Engineer: The target is the ribonucleases P/MRP subunit Pop8-like domain-containing protein from Gymnopilus.

Target sequence: MTSESLSTNNHYLRFSIAPSTTSELSARKVISDALTESFGLTSASTNVDILWLSGDGSQCIVRCHKEDTAKLAGALASRTDSPRLTLQTESPFLPSLLSLGPSL

Starting nanobody, numbered sequentially: QVQLVESGGGVVQPGRSLRLSCAASGSTSSILLMGWYRQAPGKQRELVASILSRDGETNYADSVKGRFTISRDNSKNTMYLQMNSLKPEDTAVYYCYAYVLPPGINNPGDIPVYWGQGTQVTVSS

Modelled complex:
Amino acid sequence: MTSESLSTNNHYLRFSIAPSTTSELSARKVISDALTESFGLTSASTNVDILWLSGDGSQCIVRCHKEDTAKLAGALASRTDSPRLTLQTESPFLPSLLSLGPSL
Amino acid sequence: QVQLVESGGGVVQPGRSLRLSCAASGSTSSILLMGWYRQAPGKQRELVASILSRDGETNYADSVKGRFTISRDNSKNTMYLQMNSLKPEDTAVYYCYAYVLPPGINNPGDIPVYWGQGTQVTVSS
């Protein structure tokens, strides 16, 4: 097995969070609750990792399996409770979410 | 602050291999993502590969998948790019980069990026 199979199966999403939350655990619970509310999923059926939560708690970057991207985005978009996670960008290639673009 | 120093570039024949190294120093515990980009004369910059600090997950540009492997040795704060089956199209200056989480609790702006000085890779017969 190579690490390449893992990288080709993942997708990355950047969300804004309002109101801000600085707790990664709280942000993870919001995501889990949203998936359960929309699809009735158990915790074992969708793997979502928070890769970064901004210092002020207003943004995060998450990783999920490519096949779960629409479910995750849709579940969070349907949610009306606080905090609200609003999709800003998504990509199968993580550097695209980090405002990559070196000026030399 | 993070400083990056590349090494390992050179001139090789097509089909051969090179291994690039990028040594990181400074606030290395704050690095979110490291990787390589390359730029050939007269061409746009191309993101080549990245490796996530949190768990070592890798991503590759389509042009190098199956030929290049990125890895990291956390004990040495050094990232590597193993480049196999090199082609003339791989000729470029290779730069390592690191996205570093800013200190403090405010300003959700862009995550700052730091660059090395570059190392030349030339693949010619």

Analyst: All structures and binding outcomes here are model predictions, and experiments might disagree.

Engineer: In the binder, CDR2 Ser50 grazes target Pro95, CDR2 Asp55 forms a salt bridge with target Arg63, and CDR3 Gly109 brushes target Arg14. Should I worry that S50L/D55S/G109N might wreck binding?

Analyst: Yes, binding is predicted to worsen. No reliable pose emerges. Serine cannot keep the salt bridge, but any of the swaps could be responsible.

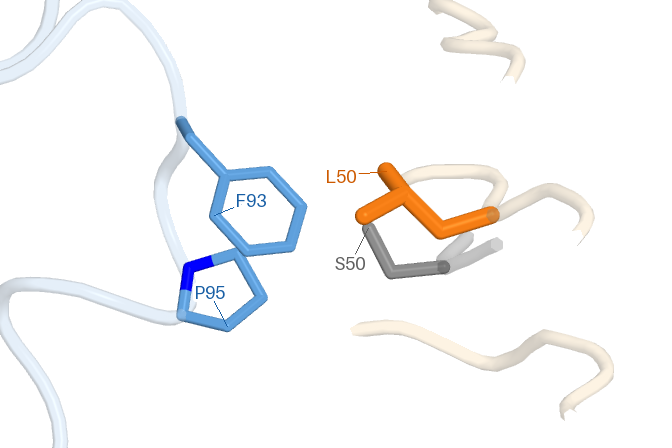
S50L near target Phe93 and Pro95, with the old side chain gray, the new one orange and target residues blue. Throughout, dashed lines are the polar contacts of just the one model drawn; a bond that most other predictions lack is treated as absent in the text.

Engineer: Besides Asp55's bridge, CDR3 Tyr99 packs against target Leu98 and Leu100, hydrogen-bonding to the latter's backbone, and CDR3 Ile111 meets target Trp52. Does D55E/Y99F/I111F damage binding?

Analyst: It does; predicted binding suffers. The pose is again uncertain. Glutamate's extra length or the missing tyrosine hydroxyl might matter, but neither is isolated.

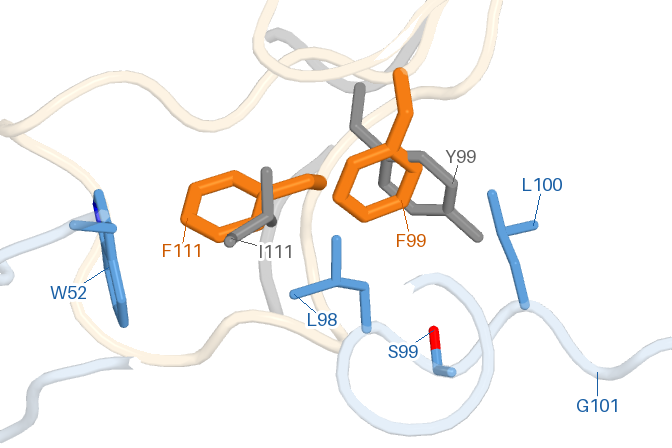
Y99F and I111F with target Trp52, Leu98 and Leu100.

Engineer: Is Y99I, replacing that same tyrosine, an improvement on the parent?

Analyst: No, they are predicted to be roughly equal. Ile99 keeps target Leu98 but loses Leu100, suggesting that contact is dispensable here. The starting design remains the parent.

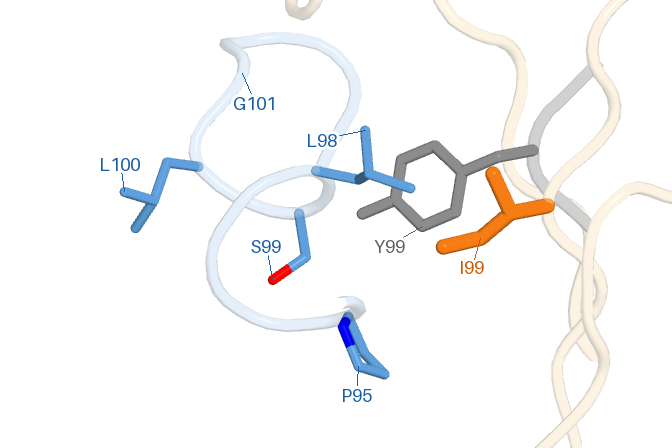
Y99I with target Pro95, Leu98 and Leu100.

Engineer: Ser50 only skims target Pro95. Is the effect of S50Q on affinity positive, negative or null?

Analyst: Positive, in the prediction. Gln50 hydrogen-bonds to target Tyr12 and the Leu94 backbone, and packs against Phe93. Its longer polar side chain probably reaches partners that serine cannot. This becomes the parent.

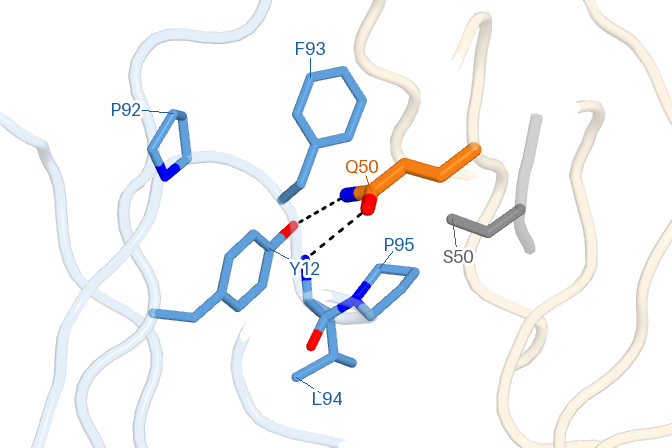
S50Q with target Tyr12, Phe93 and Leu94.

Engineer: CDR1 Leu32 rests on target Leu94. Should I expect L32F to leave binding intact, or change it?

Analyst: Expect a change for the better, and the swap carries forward. Phe32 only grazes target Leu98, while binder Leu52 picks up Leu94. Neighbors may settle better around the ring, though its own contacts hardly explain the gain.

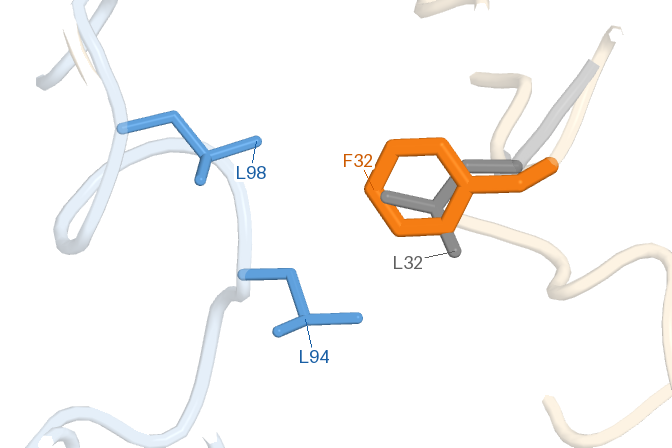
L32F with target Leu94 and Leu98.

Engineer: Tyr99 now lies against target Pro95 and Leu98, CDR3 Asn106 hydrogen-bonds to target Gly55, Asp56 and Gln59, and Ile111 touches target Trp52. True or false: Y99W/N106R/I111P would outperform the parent.

Analyst: False, it is predicted to underperform badly. There is no dependable pose to inspect. Two bulkier side chains and a backbone-restricting proline could each disturb CDR3.

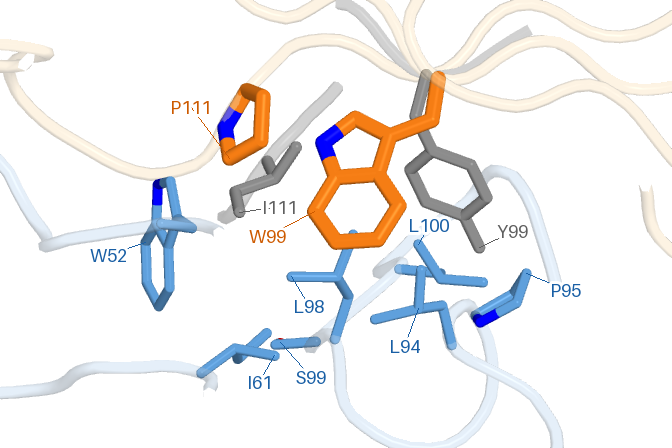
Y99W and I111P with target Trp52, Pro95 and Leu98.

Engineer: CDR2 Glu57 hydrogen-bonds to target Asn10 and Tyr12 and forms a salt bridge with Arg63. Should E57P worry me?

Analyst: Yes, predicted binding falls sharply. The model finds no convincing pose. Proline removes the carboxylate serving those partners and may also distort the loop.

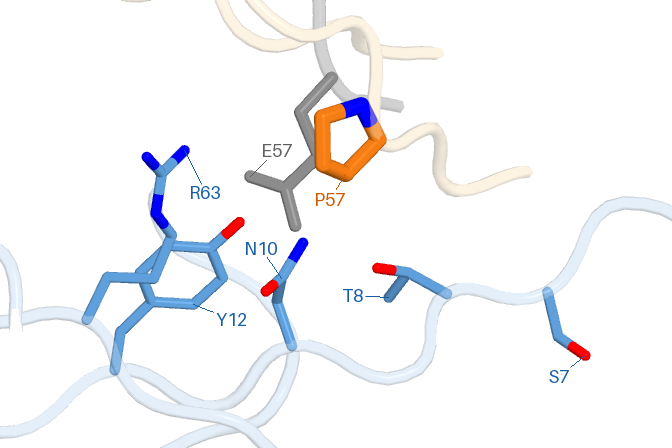
E57P with target Asn10, Tyr12 and Arg63.

Engineer: Ile111 sits against target Trp52. Assess whether I111F alone damages binding.

Analyst: It doesn't; predicted binding is stable. Phe111 keeps Trp52 and adds target Leu98, but binder Leu52 loses target Leu94, perhaps canceling the benefit. The parent stays.

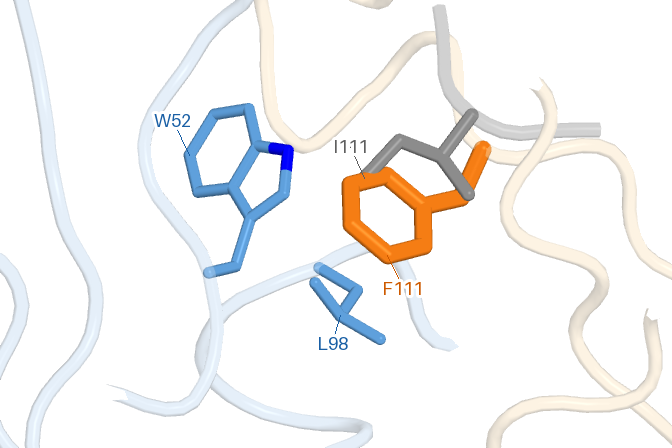
I111F with target Trp52 and Leu98.

Engineer: CDR1 Thr28 has no consistent contact, CDR3 Pro108 packs against target Arg14, Trp52, Gln59 and Leu98, and Ile111 against Trp52. Does T28I/P108A/I111F improve on the parent?

Analyst: Yes, it is a predicted improvement and the new parent. The pose shifts. Ala108's backbone hydrogen-bonds to target Arg14 and Gln59, while Phe111 meets target Trp52, Ile61 and Leu98, forming a backbone hydrogen bond with the last. Binder Phe32 gains target Leu51 and Trp52, though Gln50 gives up target Tyr12 and Phe93, and Ile28 makes no lasting contact. Removing proline may let CDR3 reseat, but no swap earns sole credit.

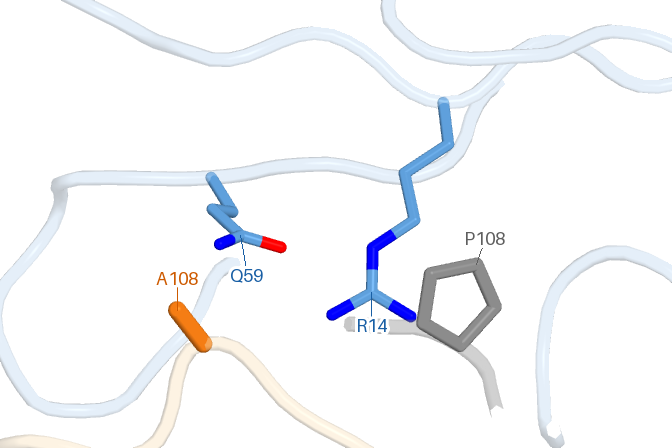
P108A with target Arg14 and Gln59, the old binder laid onto the new pose.

Engineer: CDR1 Leu33 covers target Leu94 and Pro95. Is L33Y positive, negative or null for affinity?

Analyst: Negative, by prediction. Tyr33 keeps both partners, so its contacts offer little explanation. The larger ring may fit this hydrophobic spot less comfortably.

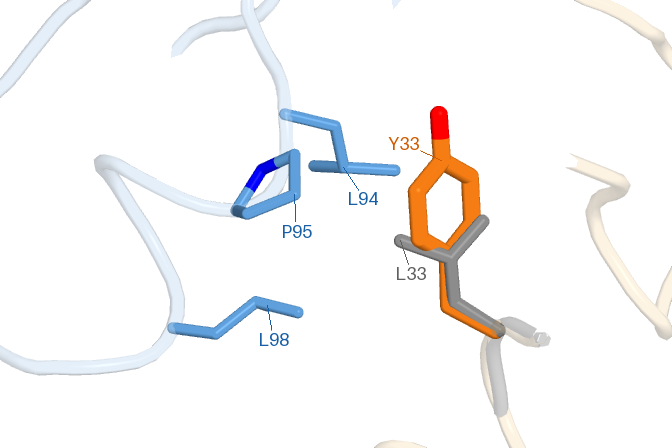
L33Y with target Leu94, Pro95 and Leu98.

Engineer: Asn106 now merely brushes target Asp56. Will N106S leave binding intact, or change it?

Analyst: It is expected to leave it intact. Ser106 has no persistent contact, and there was probably little to lose in this pose. The parent keeps asparagine.

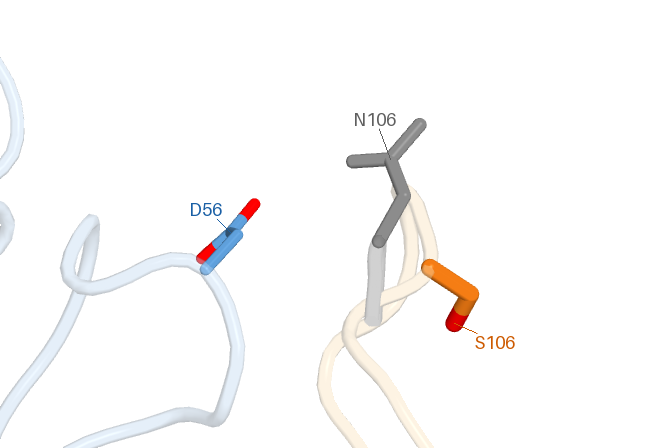
N106S with target Asp56.

Engineer: CDR2 Leu52 leans on target Leu51. True or false: L52F would beat the parent.

Analyst: False, it is predicted to fall far behind. Phe52 still touches Leu51, but the pose moves and binder Arg54 loses its salt bridge with target Glu24. The ring probably pushes CDR2 out of position.

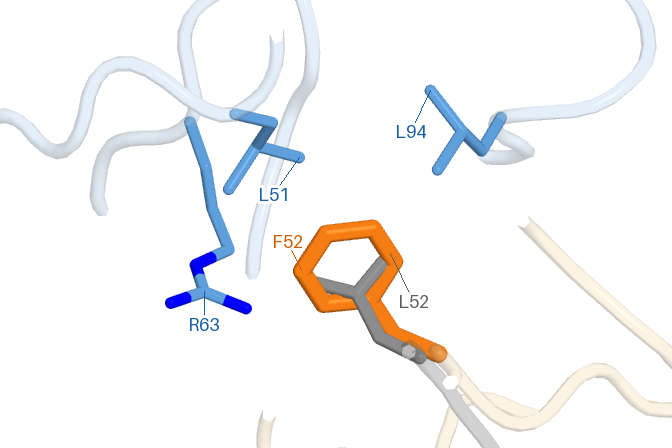
L52F with target Leu51, Arg63 and Leu94.

Engineer: Leu33 contacts target Leu94 and Pro95, Leu52 target Leu51, and Tyr99 target Pro95, Leu98 and Leu104. Should I fear for binding with L33N/L52F/Y99N?

Analyst: Yes, it is predicted to worsen greatly. Asn33 skims target Pro95 and Leu98, Asn99 retains only Leu98, and although Phe52 adds target Leu94, the Glu24 bridge disappears again. Asparagines seem ill suited to this greasy surface, but L52F alone already costs heavily.

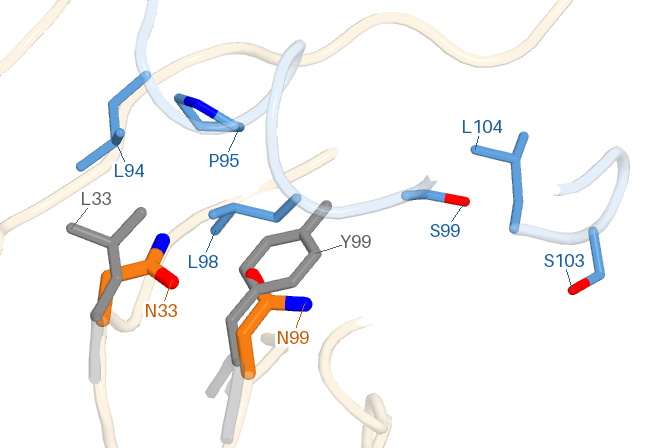
L33N and Y99N with target Leu94, Pro95 and Leu98.

Engineer: Phe32 packs against target Leu51, Trp52 and Leu98, Asp55 pairs with target Arg63, and CDR3 Ile105 grazes target Asp56. Does F32N/D55S/I105V damage binding?

Analyst: It does; predicted binding suffers severely. No trustworthy pose remains. Losing both aromatic packing and a charge pair is a plausible cause, though their shares are unknown.

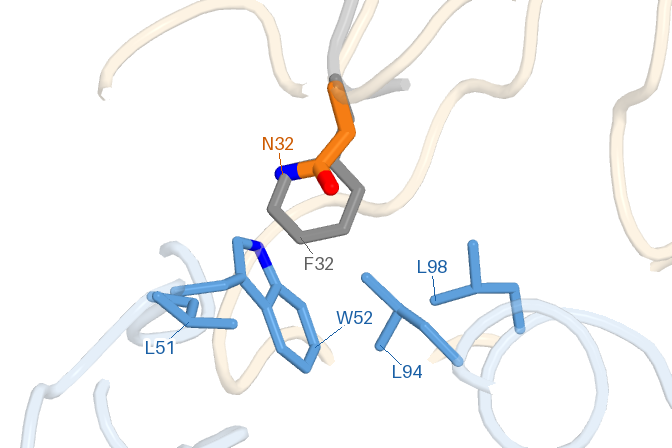
F32N with target Leu51, Trp52 and Leu98, the variant laid onto the earlier design's pose.

Engineer: Tyr99 spans target Pro95, Leu98 and Leu104. Is Y99L an improvement on the parent?

Analyst: No, it is a large predicted step backward. Leu99 keeps Pro95 and Leu98 but misses Leu104. Isoleucine was tolerated in the starting design, so tyrosine's reach may matter more in the shifted pose.

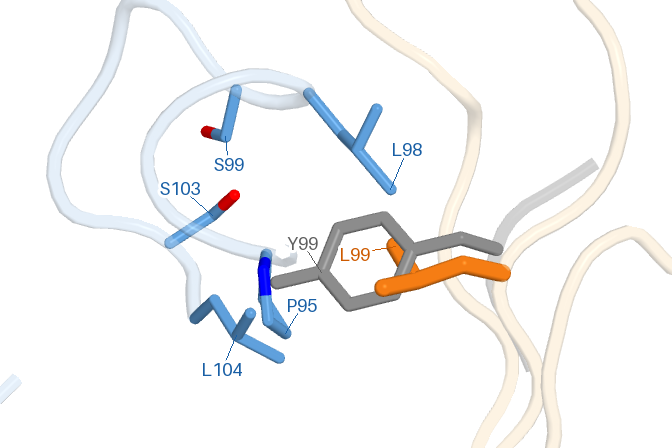
Y99L with target Pro95, Leu98 and Leu104.

Engineer: CDR3 Tyr97 currently has no stable target contact. Is Y97D positive, negative or null for affinity?

Analyst: Positive, according to the model, so it is kept. Asp97 has no stable contact either. Elsewhere, binder Gln50 meets target Pro95, Asn59 hydrogen-bonds to target Tyr12, and framework Asp62 forms a backbone hydrogen bond with target Ser5, while some contacts with target Leu6 and Ser7 fade. The benefit looks indirect, and its cause is unclear.

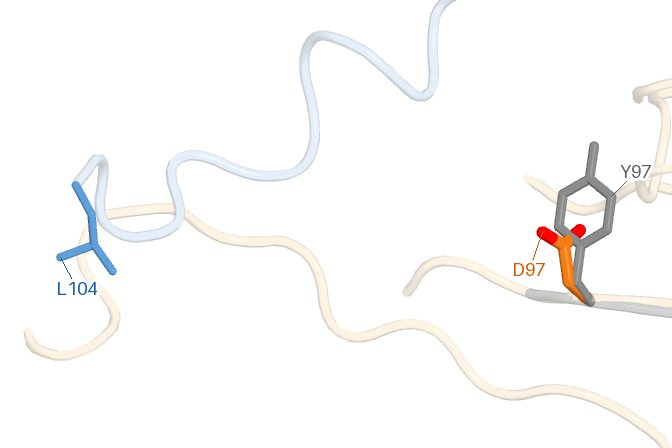
Y97D with target Leu104.

Engineer: Which design is best overall?

Analyst: The one carrying T28I/L32F/S50Q/Y97D/P108A/I111F, predicted to bind far better than the start, with a confidently modelled interface.

Final sequence: QVQLVESGGGVVQPGRSLRLSCAASGSISSIFLMGWYRQAPGKQRELVAQILSRDGETNYADSVKGRFTISRDNSKNTMYLQMNSLKPEDTAVYYCDAYVLPPGINNAGDFPVYWGQGTQVTVSS

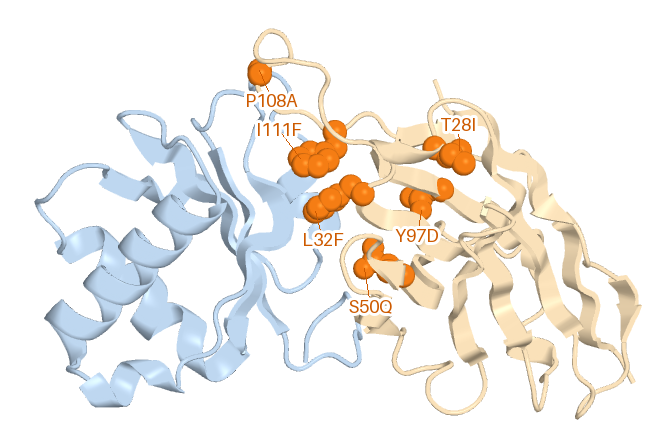
The final complex, with the target pale blue, the binder pale orange and side chains that differ from the start as orange spheres.

Engineer: What does this target want from a binder?

Analyst: The predictions favor hydrophobic cover for target Leu51, Trp52, Leu94, Pro95 and Leu98, supplied by binder Phe32, Leu33, Leu52, Tyr99 and Phe111. Size matters: rings suit positions 32 and 99, whereas leucine does better at 33 and 52. Phe111 improves matters only in company, arriving with Ala108 and Ile28.

They also favor a polar CDR2, with Arg54 facing target Glu24, Asp55 and Glu57 facing target Arg63, and Glu57 and Asn59 hydrogen-bonding to target Tyr12. Glutamine is preferred over serine at binder position 50, and aspartate over tyrosine at 97, apparently indirectly.

They argue against proline at 57, added bulk at 33 or 52, and shrinking Tyr99 in the final pose. Replacing Asp55 also looks risky, although that evidence comes only from combined swaps.